Designing a minibinder against a Lingula luciferin-binding protein-like target

A phenylalanine followed directly by two glutamates marked this site on the luciferin-binding protein-like protein of Lingula unguis, placing oily and acidic surfaces side by side. All structures here were generated by a model, and effects on binding were predicted from them, not measured.

Target sequence: MDYPPLTGSEIWKRKIRTAFKGLDANDDGYITEEDFIIAAQRAAQYLGLTDEETEPMLNIRREVWKGMSSNSQTTKISEEEHIKITMSIFNESKFRLETYPRIVLTGFDVMDIDGDGRISKREFAAFFYGMNVPAEYSKDVFDVLDENKDGFISFEEYAQGHVEFWFGEDPNSKYNEFLGPLVQ

Starting binder sequence: DALRGELFFIALKVARFALEHGLEDDPEYQRLRDEFERKYRRGEFIPDEELERMIRDLRRLLRRWKEEARR

Predicted starting complex, target first:
Amino acid sequence: MDYPPLTGSEIWKRKIRTAFKGLDANDDGYITEEDFIIAAQRAAQYLGLTDEETEPMLNIRREVWKGMSSNSQTTKISEEEHIKITMSIFNESKFRLETYPRIVLTGFDVMDIDGDGRISKREFAAFFYGMNVPAEYSKDVFDVLDENKDGFISFEEYAQGHVEFWFGEDPNSKYNEFLGPLVQ
Amino acid sequence: DALRGELFFIALKVARFALEHGLEDDPEYQRLRDEFERKYRRGEFIPDEELERMIRDLRRLLRRWKEEARR
Repeated sequence: MDYPPLTGSEIWKRKIRTAFKGLDANDDGYITEEDFIIAAQRAAQYLGLTDEETEPMLNIRREVWKGMSSNSQTTKISEEEHIKITMSIFNESKFRLETYPRIVLTGFDVMDIDGDGRISKREFAAFFYGMNVPAEYSKDVFDVLDENKDGFISFEEYAQGHVEFWFGEDPNSKYNEFLGPLVQ
Repeated sequence: DALRGELFFIALKVARFALEHGLEDDPEYQRLRDEFERKYRRGEFIPDEELERMIRDLRRLLRRWKEEARR
């Protein structure tokens, strides 16, 4: 993997805070397993998916939460805890090589409703709807990812933006707003 | 498991290099990209020996491209 260990740079922390804000739907400074589940369910509802079609995304989100909560007594995670936990997990070789690629594949496959190997603008906007990011921002991010301008996002285009967002620490990357405008 | 992750990342690195250097029409790249799409993206089981071969092929292509870019 060509990404060095995360150092927790300010640009990276802002990206993680942006992700946290999208999940913290009630804006109380904490996220829960329910927040992860609701986000996936909102995306699925927007796309008109059946329960069977939604289950793979729910399963990976439950797995992610289990890893983040590490002990069975953790019921909510603060923003500061989320930053520390994410950096620790994302620097683990097993996460980088086994769990993270499954997250990307599962997310892409759920959005690729027609199974044609690409994501439409509507499919991509559902992801943002699930994360409580205004749909208007999905258009800008889509245009960054759609490098060949054919009106669809390929797996490689999606995965490149996804990897750079979560593992990159370049303040000038065009992918820094993969989840919409950065918070402070 | 770890081999699937290595394949994931080398495939993305090769694709990025191809885009940045205008190499999308290289026949070896097209063949390897199509194989990745068919086998890896479709979710079927891939034996470790085949994963290792796919990784080697992508790494070999990237090395060839980098050598050619230095000339």

That phenylalanine was the target's F155. The binder had 71 residues in three helices. Its first helix lay across the site, while its second reached the target's F155, L105 and F108.

Mutant 1. The swaps were D1→N/Y40→Q. The binder's N-terminal D1 had rested against the like-charged target E98, and Y40, in helix 2, against target L105. The mutant was predicted to bind less strongly than the start. N1 only grazed the target, Q40 still met L105, and binder F9 lost target L97. A polar amide may have suited L105 less well than an aromatic ring.

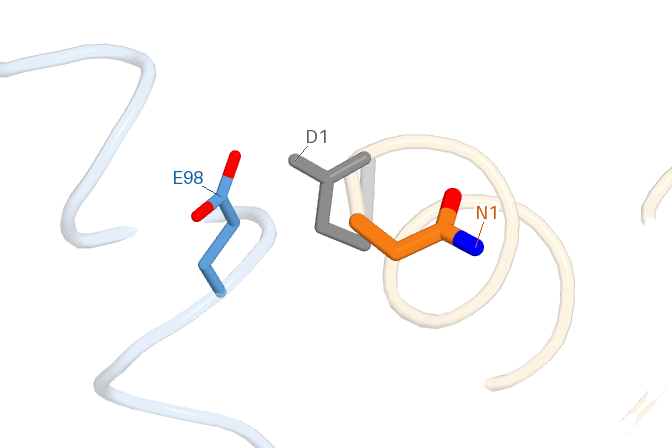
D1→N beside target E98, with the old side chain gray, the new one orange and the target's residues blue. The close-ups each come from a single predicted structure, whose polar contacts are dashed; the description keeps to bonds found in a majority of the models.

Mutant 2. A15→L/Y40→L replaced a helix 1 alanine touching target E156 and the tyrosine on target L105. Predicted affinity stood far below that of the start. No reliable binding arrangement emerged, so the cause was unclear, though a bulky hydrocarbon may have been a poor neighbor for E156.

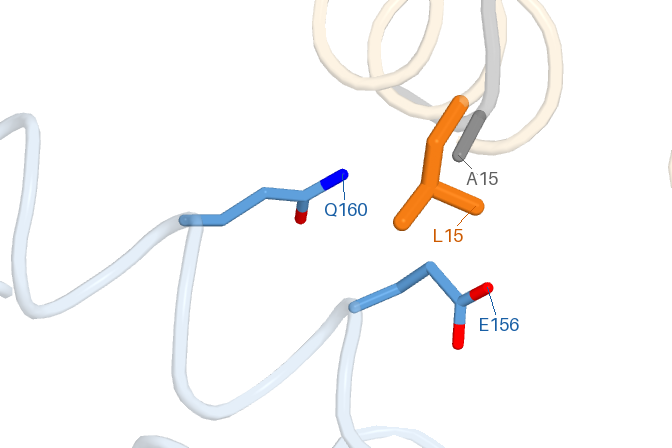
A15→L laid onto the earlier design's pose, with target E156 and Q160.

Mutant 3. D1→M/A2→S/E28→L/L51→I changed the binder's tip, near target L97 and E98, and positions in helices 2 and 3 without lasting target contact. With these swaps in place, the binder was expected to hold the target much more loosely than the start. It could not be placed with confidence, leaving no contacts to explain why.

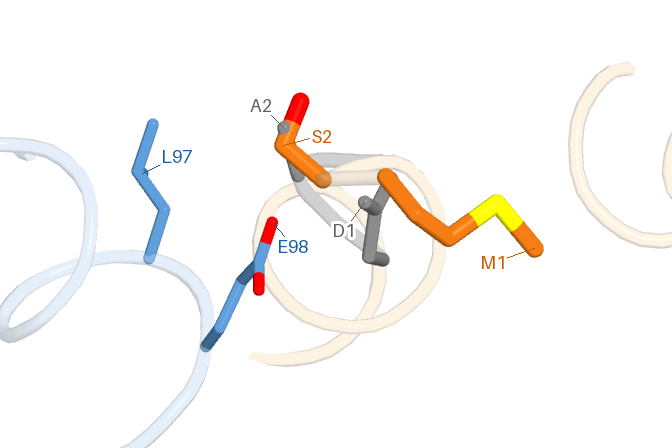
D1→M/A2→S with target L97 and E98.

Mutant 4. D1→L/F8→V/F9→W/K13→A altered the tip and helix 1. F8 had nestled among target P101, V104, F155, A159 and V163, F9 had met target M1, L97, Y100 and V163, and K13 had formed a salt bridge with target D2. The computed verdict against the start was a large impairment, with no trustworthy complex. Shrinking one ring position while enlarging its neighbor may have spoiled the hydrophobic fit.

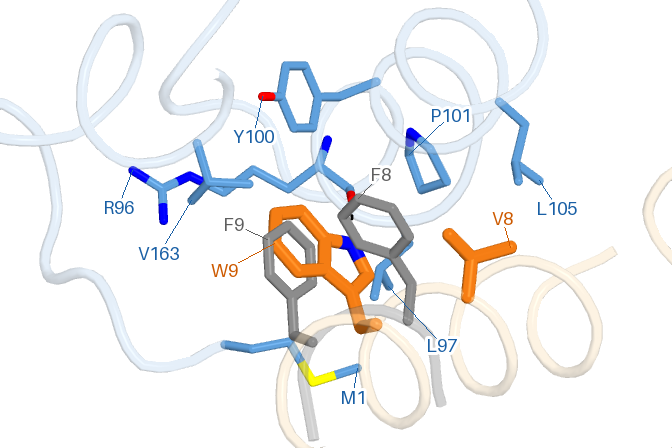
F8→V/F9→W with target M1, R96, L97, Y100, P101, L105 and V163.

Mutant 5. F9→L/L19→P replaced the ring lying against target Y100 and V163, along with a helix 1 leucine touching target E147. Predicted binding went down sharply from the start, and no dependable placement was found. Proline lacks the backbone NH that a helix uses for hydrogen bonding, so either a distorted helix or the missing ring could have been responsible.

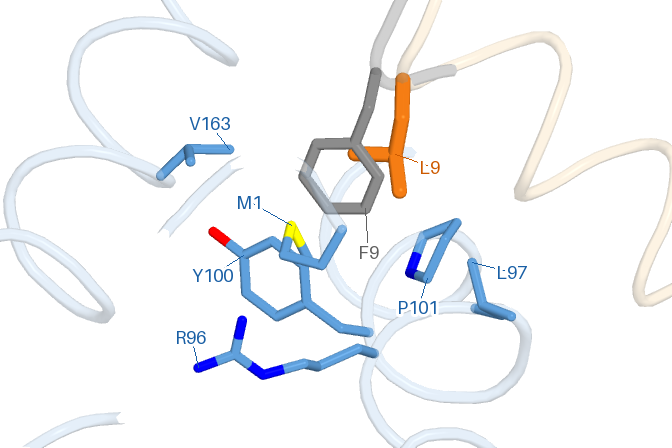
F9→L with target M1, R96, L97, Y100, P101 and V163.

Mutant 6. D1→M/V14→L changed the aspartate beside target E98 and a helix 1 valine with no regular target partner. This mutant was predicted to bind about as strongly as the start, which remained the best design so far. Binder M1 only brushed target L97 and E98, and binder F9 lost target Y100. Removing the like-charge pairing at the tip apparently offered little.

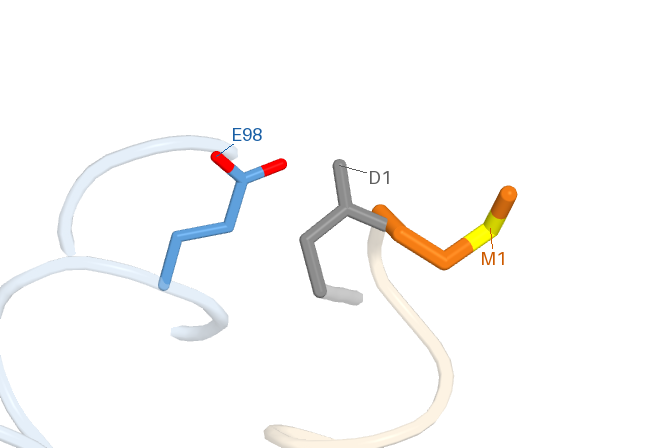
D1→M beside target E98.

Mutant 7. The swaps were L12→F/K13→A/L19→M/P47→S. Along helix 1, L12 had touched target E156 and A159, K13 target D2, and L19 target E147; P47 lay in a loop off the interface. Predicted affinity stood above that of the start, and all four swaps were carried forward. F12 kept the leucine's partners, added target Q160 and V163, and made backbone hydrogen bonds to target Y3 and Q160. A13 fitted against target D2 and Y3, and M19 met Q160. Broader packing may have outweighed the lost salt bridge, although no swap was tested alone.

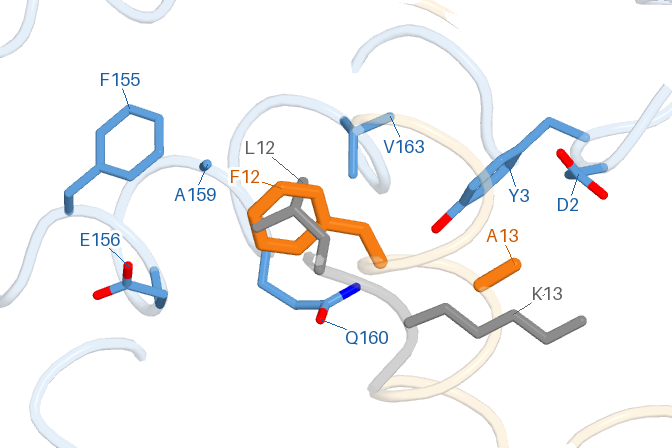
L12→F/K13→A with target D2, Y3, F155, E156, A159, Q160 and V163.

Mutant 8. In D1→E/A2→L/R16→K/R59→E, the first two residues had only skimmed the target. R16, in helix 1, had touched target Y3 and paired with E164, while R59, in helix 3, had paired with target D2. Once altered, the binder was predicted to bind more loosely than the best design so far. L2 settled on target L97 and E98, and K16 kept the salt bridge but lost the packing. E59 let go of D2, plausibly through charge repulsion, though binder K66 picked up that partner.

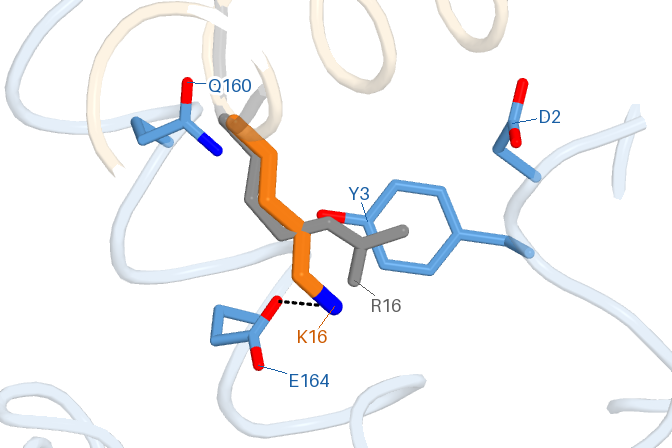
R16→K with target D2, Y3, Q160 and E164.

Mutant 9. The swaps were A15→R/E20→D/K39→H/E52→R. In helix 1, A15 had scarcely reached target Q160, and E20 had sat near the like-charged target D170; K39 and E52, in helices 2 and 3, had no lasting partners. The prediction was an improvement, making this the best design so far. R15 formed a salt bridge with target E147, lay against E156 and hydrogen-bonded to Q160, while D20 stayed clear of D170. A long, positive side chain probably suited this acidic patch, though the other swaps may have contributed.

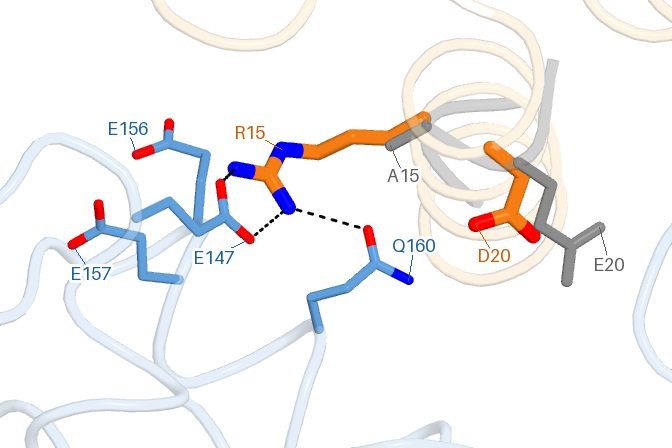
A15→R/E20→D with target E147, E156, E157 and Q160.

Mutant 10. The swaps were F8→Y/A13→S/R15→E/R41→K. F8 had sat among target Y100, P101, V104 and A159, A13 on target D2 and Y3, R15 in the acidic patch, and R41, in helix 2, on target F155. Modelled binding fell far below that of the best design so far, with no credible arrangement. Placing a negative charge beside target E147 and E156 was one likely cause.

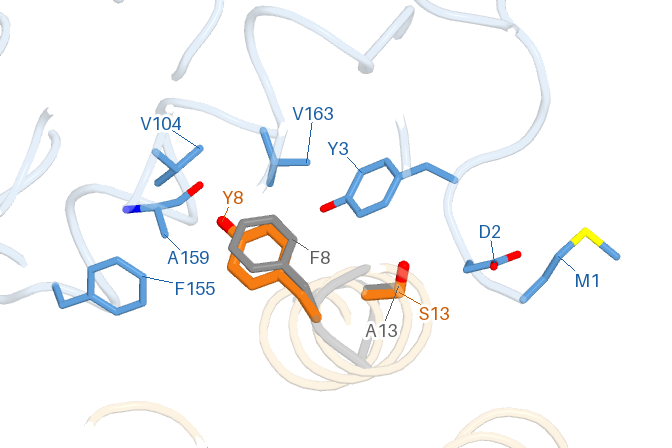
F8→Y/A13→S laid onto the earlier design's pose, with target M1, D2, Y3, V104, F155, A159 and V163.

Mutant 11. F9→M/I10→L/F12→N/R16→Q all lay in helix 1. On the target, F9 had touched Y3, R96, Y100, V163 and F167; binder I10 had met D2, F12 had covered E156, A159 and Q160, and R16 had paired with E164. The mutant was predicted to bind less strongly than the best design so far. M9 lost R96 and V163, L10 lost D2, and N12 and Q16 hydrogen-bonded to Q160. Those bonds apparently did not repay the lost rings and salt bridge.

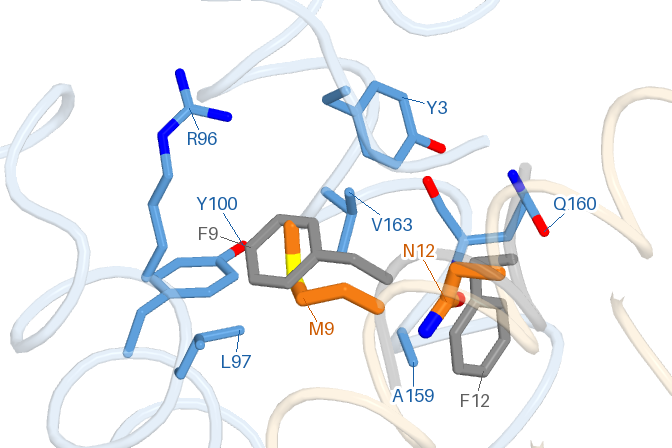
F9→M/F12→N with target Y3, R96, L97, Y100, A159, Q160 and V163.

Mutant 12. F8→Y/R15→T added a hydroxyl to the ring beside target P101 and V104 and replaced the arginine paired with target E147. Computed affinity stood far below that of the best design so far, and the binder's position was uncertain. Burying a hydroxyl among hydrocarbons can be costly, but that possibility could not be separated from the arginine's removal.

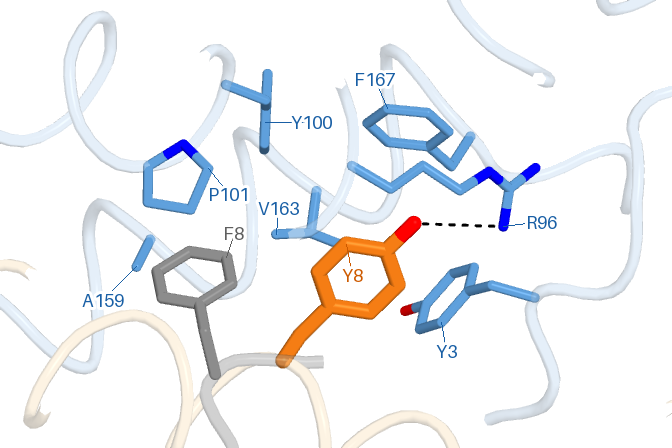
F8→Y with target Y3, R96, Y100, P101, A159, V163 and F167.

Mutant 13. In A13→E/R15→A/M19→K/R59→K, A13 and R59 had contacted target D2, while R15 and M19 had contacted target E147. So changed, the binder was expected to bind far more loosely than the best design so far. No convincing complex emerged. Earlier designs had tolerated A15, so the other swaps probably mattered too, perhaps through repulsion between E13 and target D2.

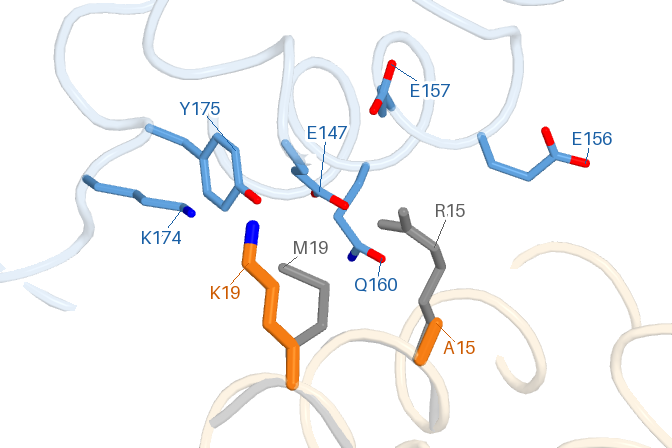
R15→A/M19→K laid onto the earlier design's pose, with target E147, E156, E157, Q160, K174 and Y175.

Mutant 14. E6→D/R15→H shortened a helix 1 glutamate resting on target L97 and the arginine reaching target E147. The computed verdict was a severe impairment relative to the best design so far, without a reliable placement. Histidine, shorter and mostly neutral, probably could not stand in for arginine, and aspartate may have destabilized the helix.

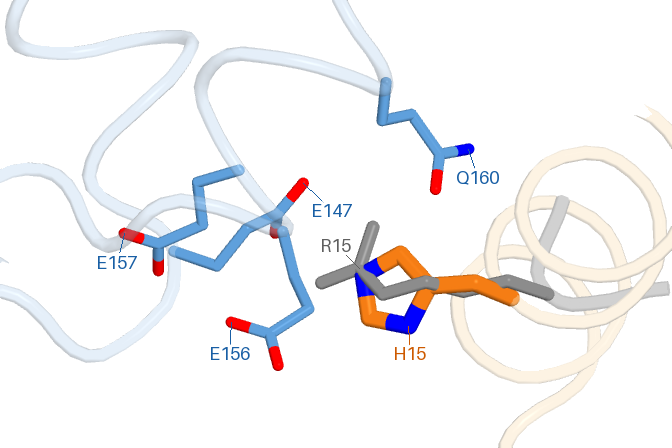
R15→H with target E147, E156, E157 and Q160.

Mutant 15. F12→V/L62→M replaced the ring over target E156, A159 and Q160 and a helix 3 leucine off the interface. Predicted binding stayed roughly put, and the best design so far was retained. V12 touched target Y3, Q160 and V163, while binder F8 gained target F155 and V163. This repacking may have compensated for the smaller side chain.

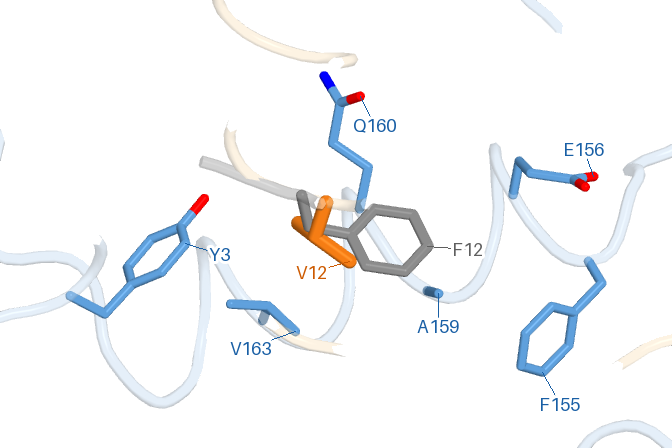
F12→V with target Y3, F155, E156, A159, Q160 and V163.

Mutant 16. L23→F/D57→N changed a loop residue and a helix 3 residue, neither in sustained contact with the target. The mutant was predicted to bind more strongly than the best design so far and was kept. Neither new side chain engaged the target, but binder G5 gained a backbone hydrogen bond with target L97, and M19 lost target E147. The contacts did not clearly explain the gain, which may have been indirect.

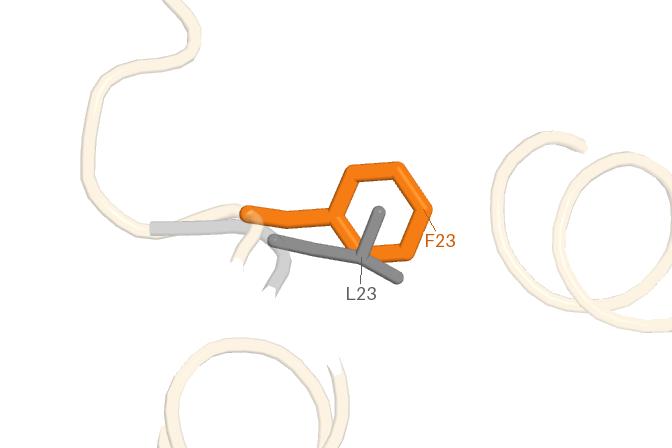
L23→F, with no target residue near enough to be drawn.

Mutant 16 was the overall best, predicted to bind far better than the start and with a confidently modelled interface. It combined L12→F/K13→A/L19→M/P47→S, A15→R/E20→D/K39→H/E52→R and L23→F/D57→N.

Final binder sequence: DALRGELFFIAFAVRRFAMDHGFEDDPEYQRLRDEFERHYRRGEFISDEELRRMIRNLRRLLRRWKEEARR

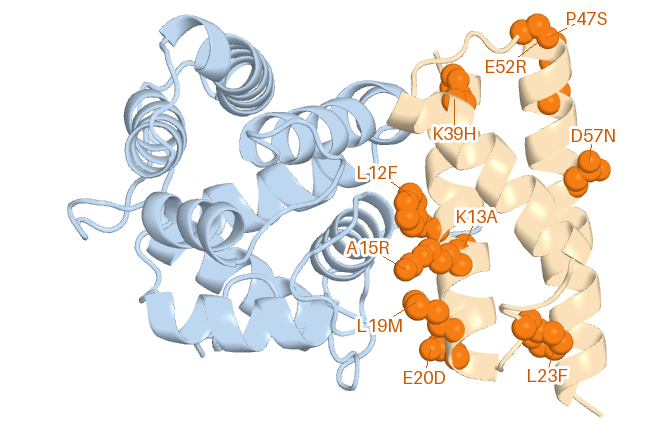
The whole final complex, with the target pale blue, the binder pale orange and side chains that differ from the start as orange spheres.

The predictions favored a hydrophobic center on the binder's first helix, with F8 against target Y100, P101, V104 and A159, and F9 against target Y3, R96, Y100, V163 and F167. Binder position 12 accepted phenylalanine or valine, and small residues at 5 and 13 lay close to target L97 and Y3. From helix 2, Y40 covered target L105.

Around that center, they favored arginines facing the target's acids: R15 with E147 and E156, R16 with E164, R33 with E156, R41 with D109 and D112, and R59 with D2. Although swaps always came in groups, the predictions argued against replacing binder F8, F9, R15 or Y40, putting proline in helix 1, or placing acidic side chains at binder positions 13, 15 and 59, where the target was already negative.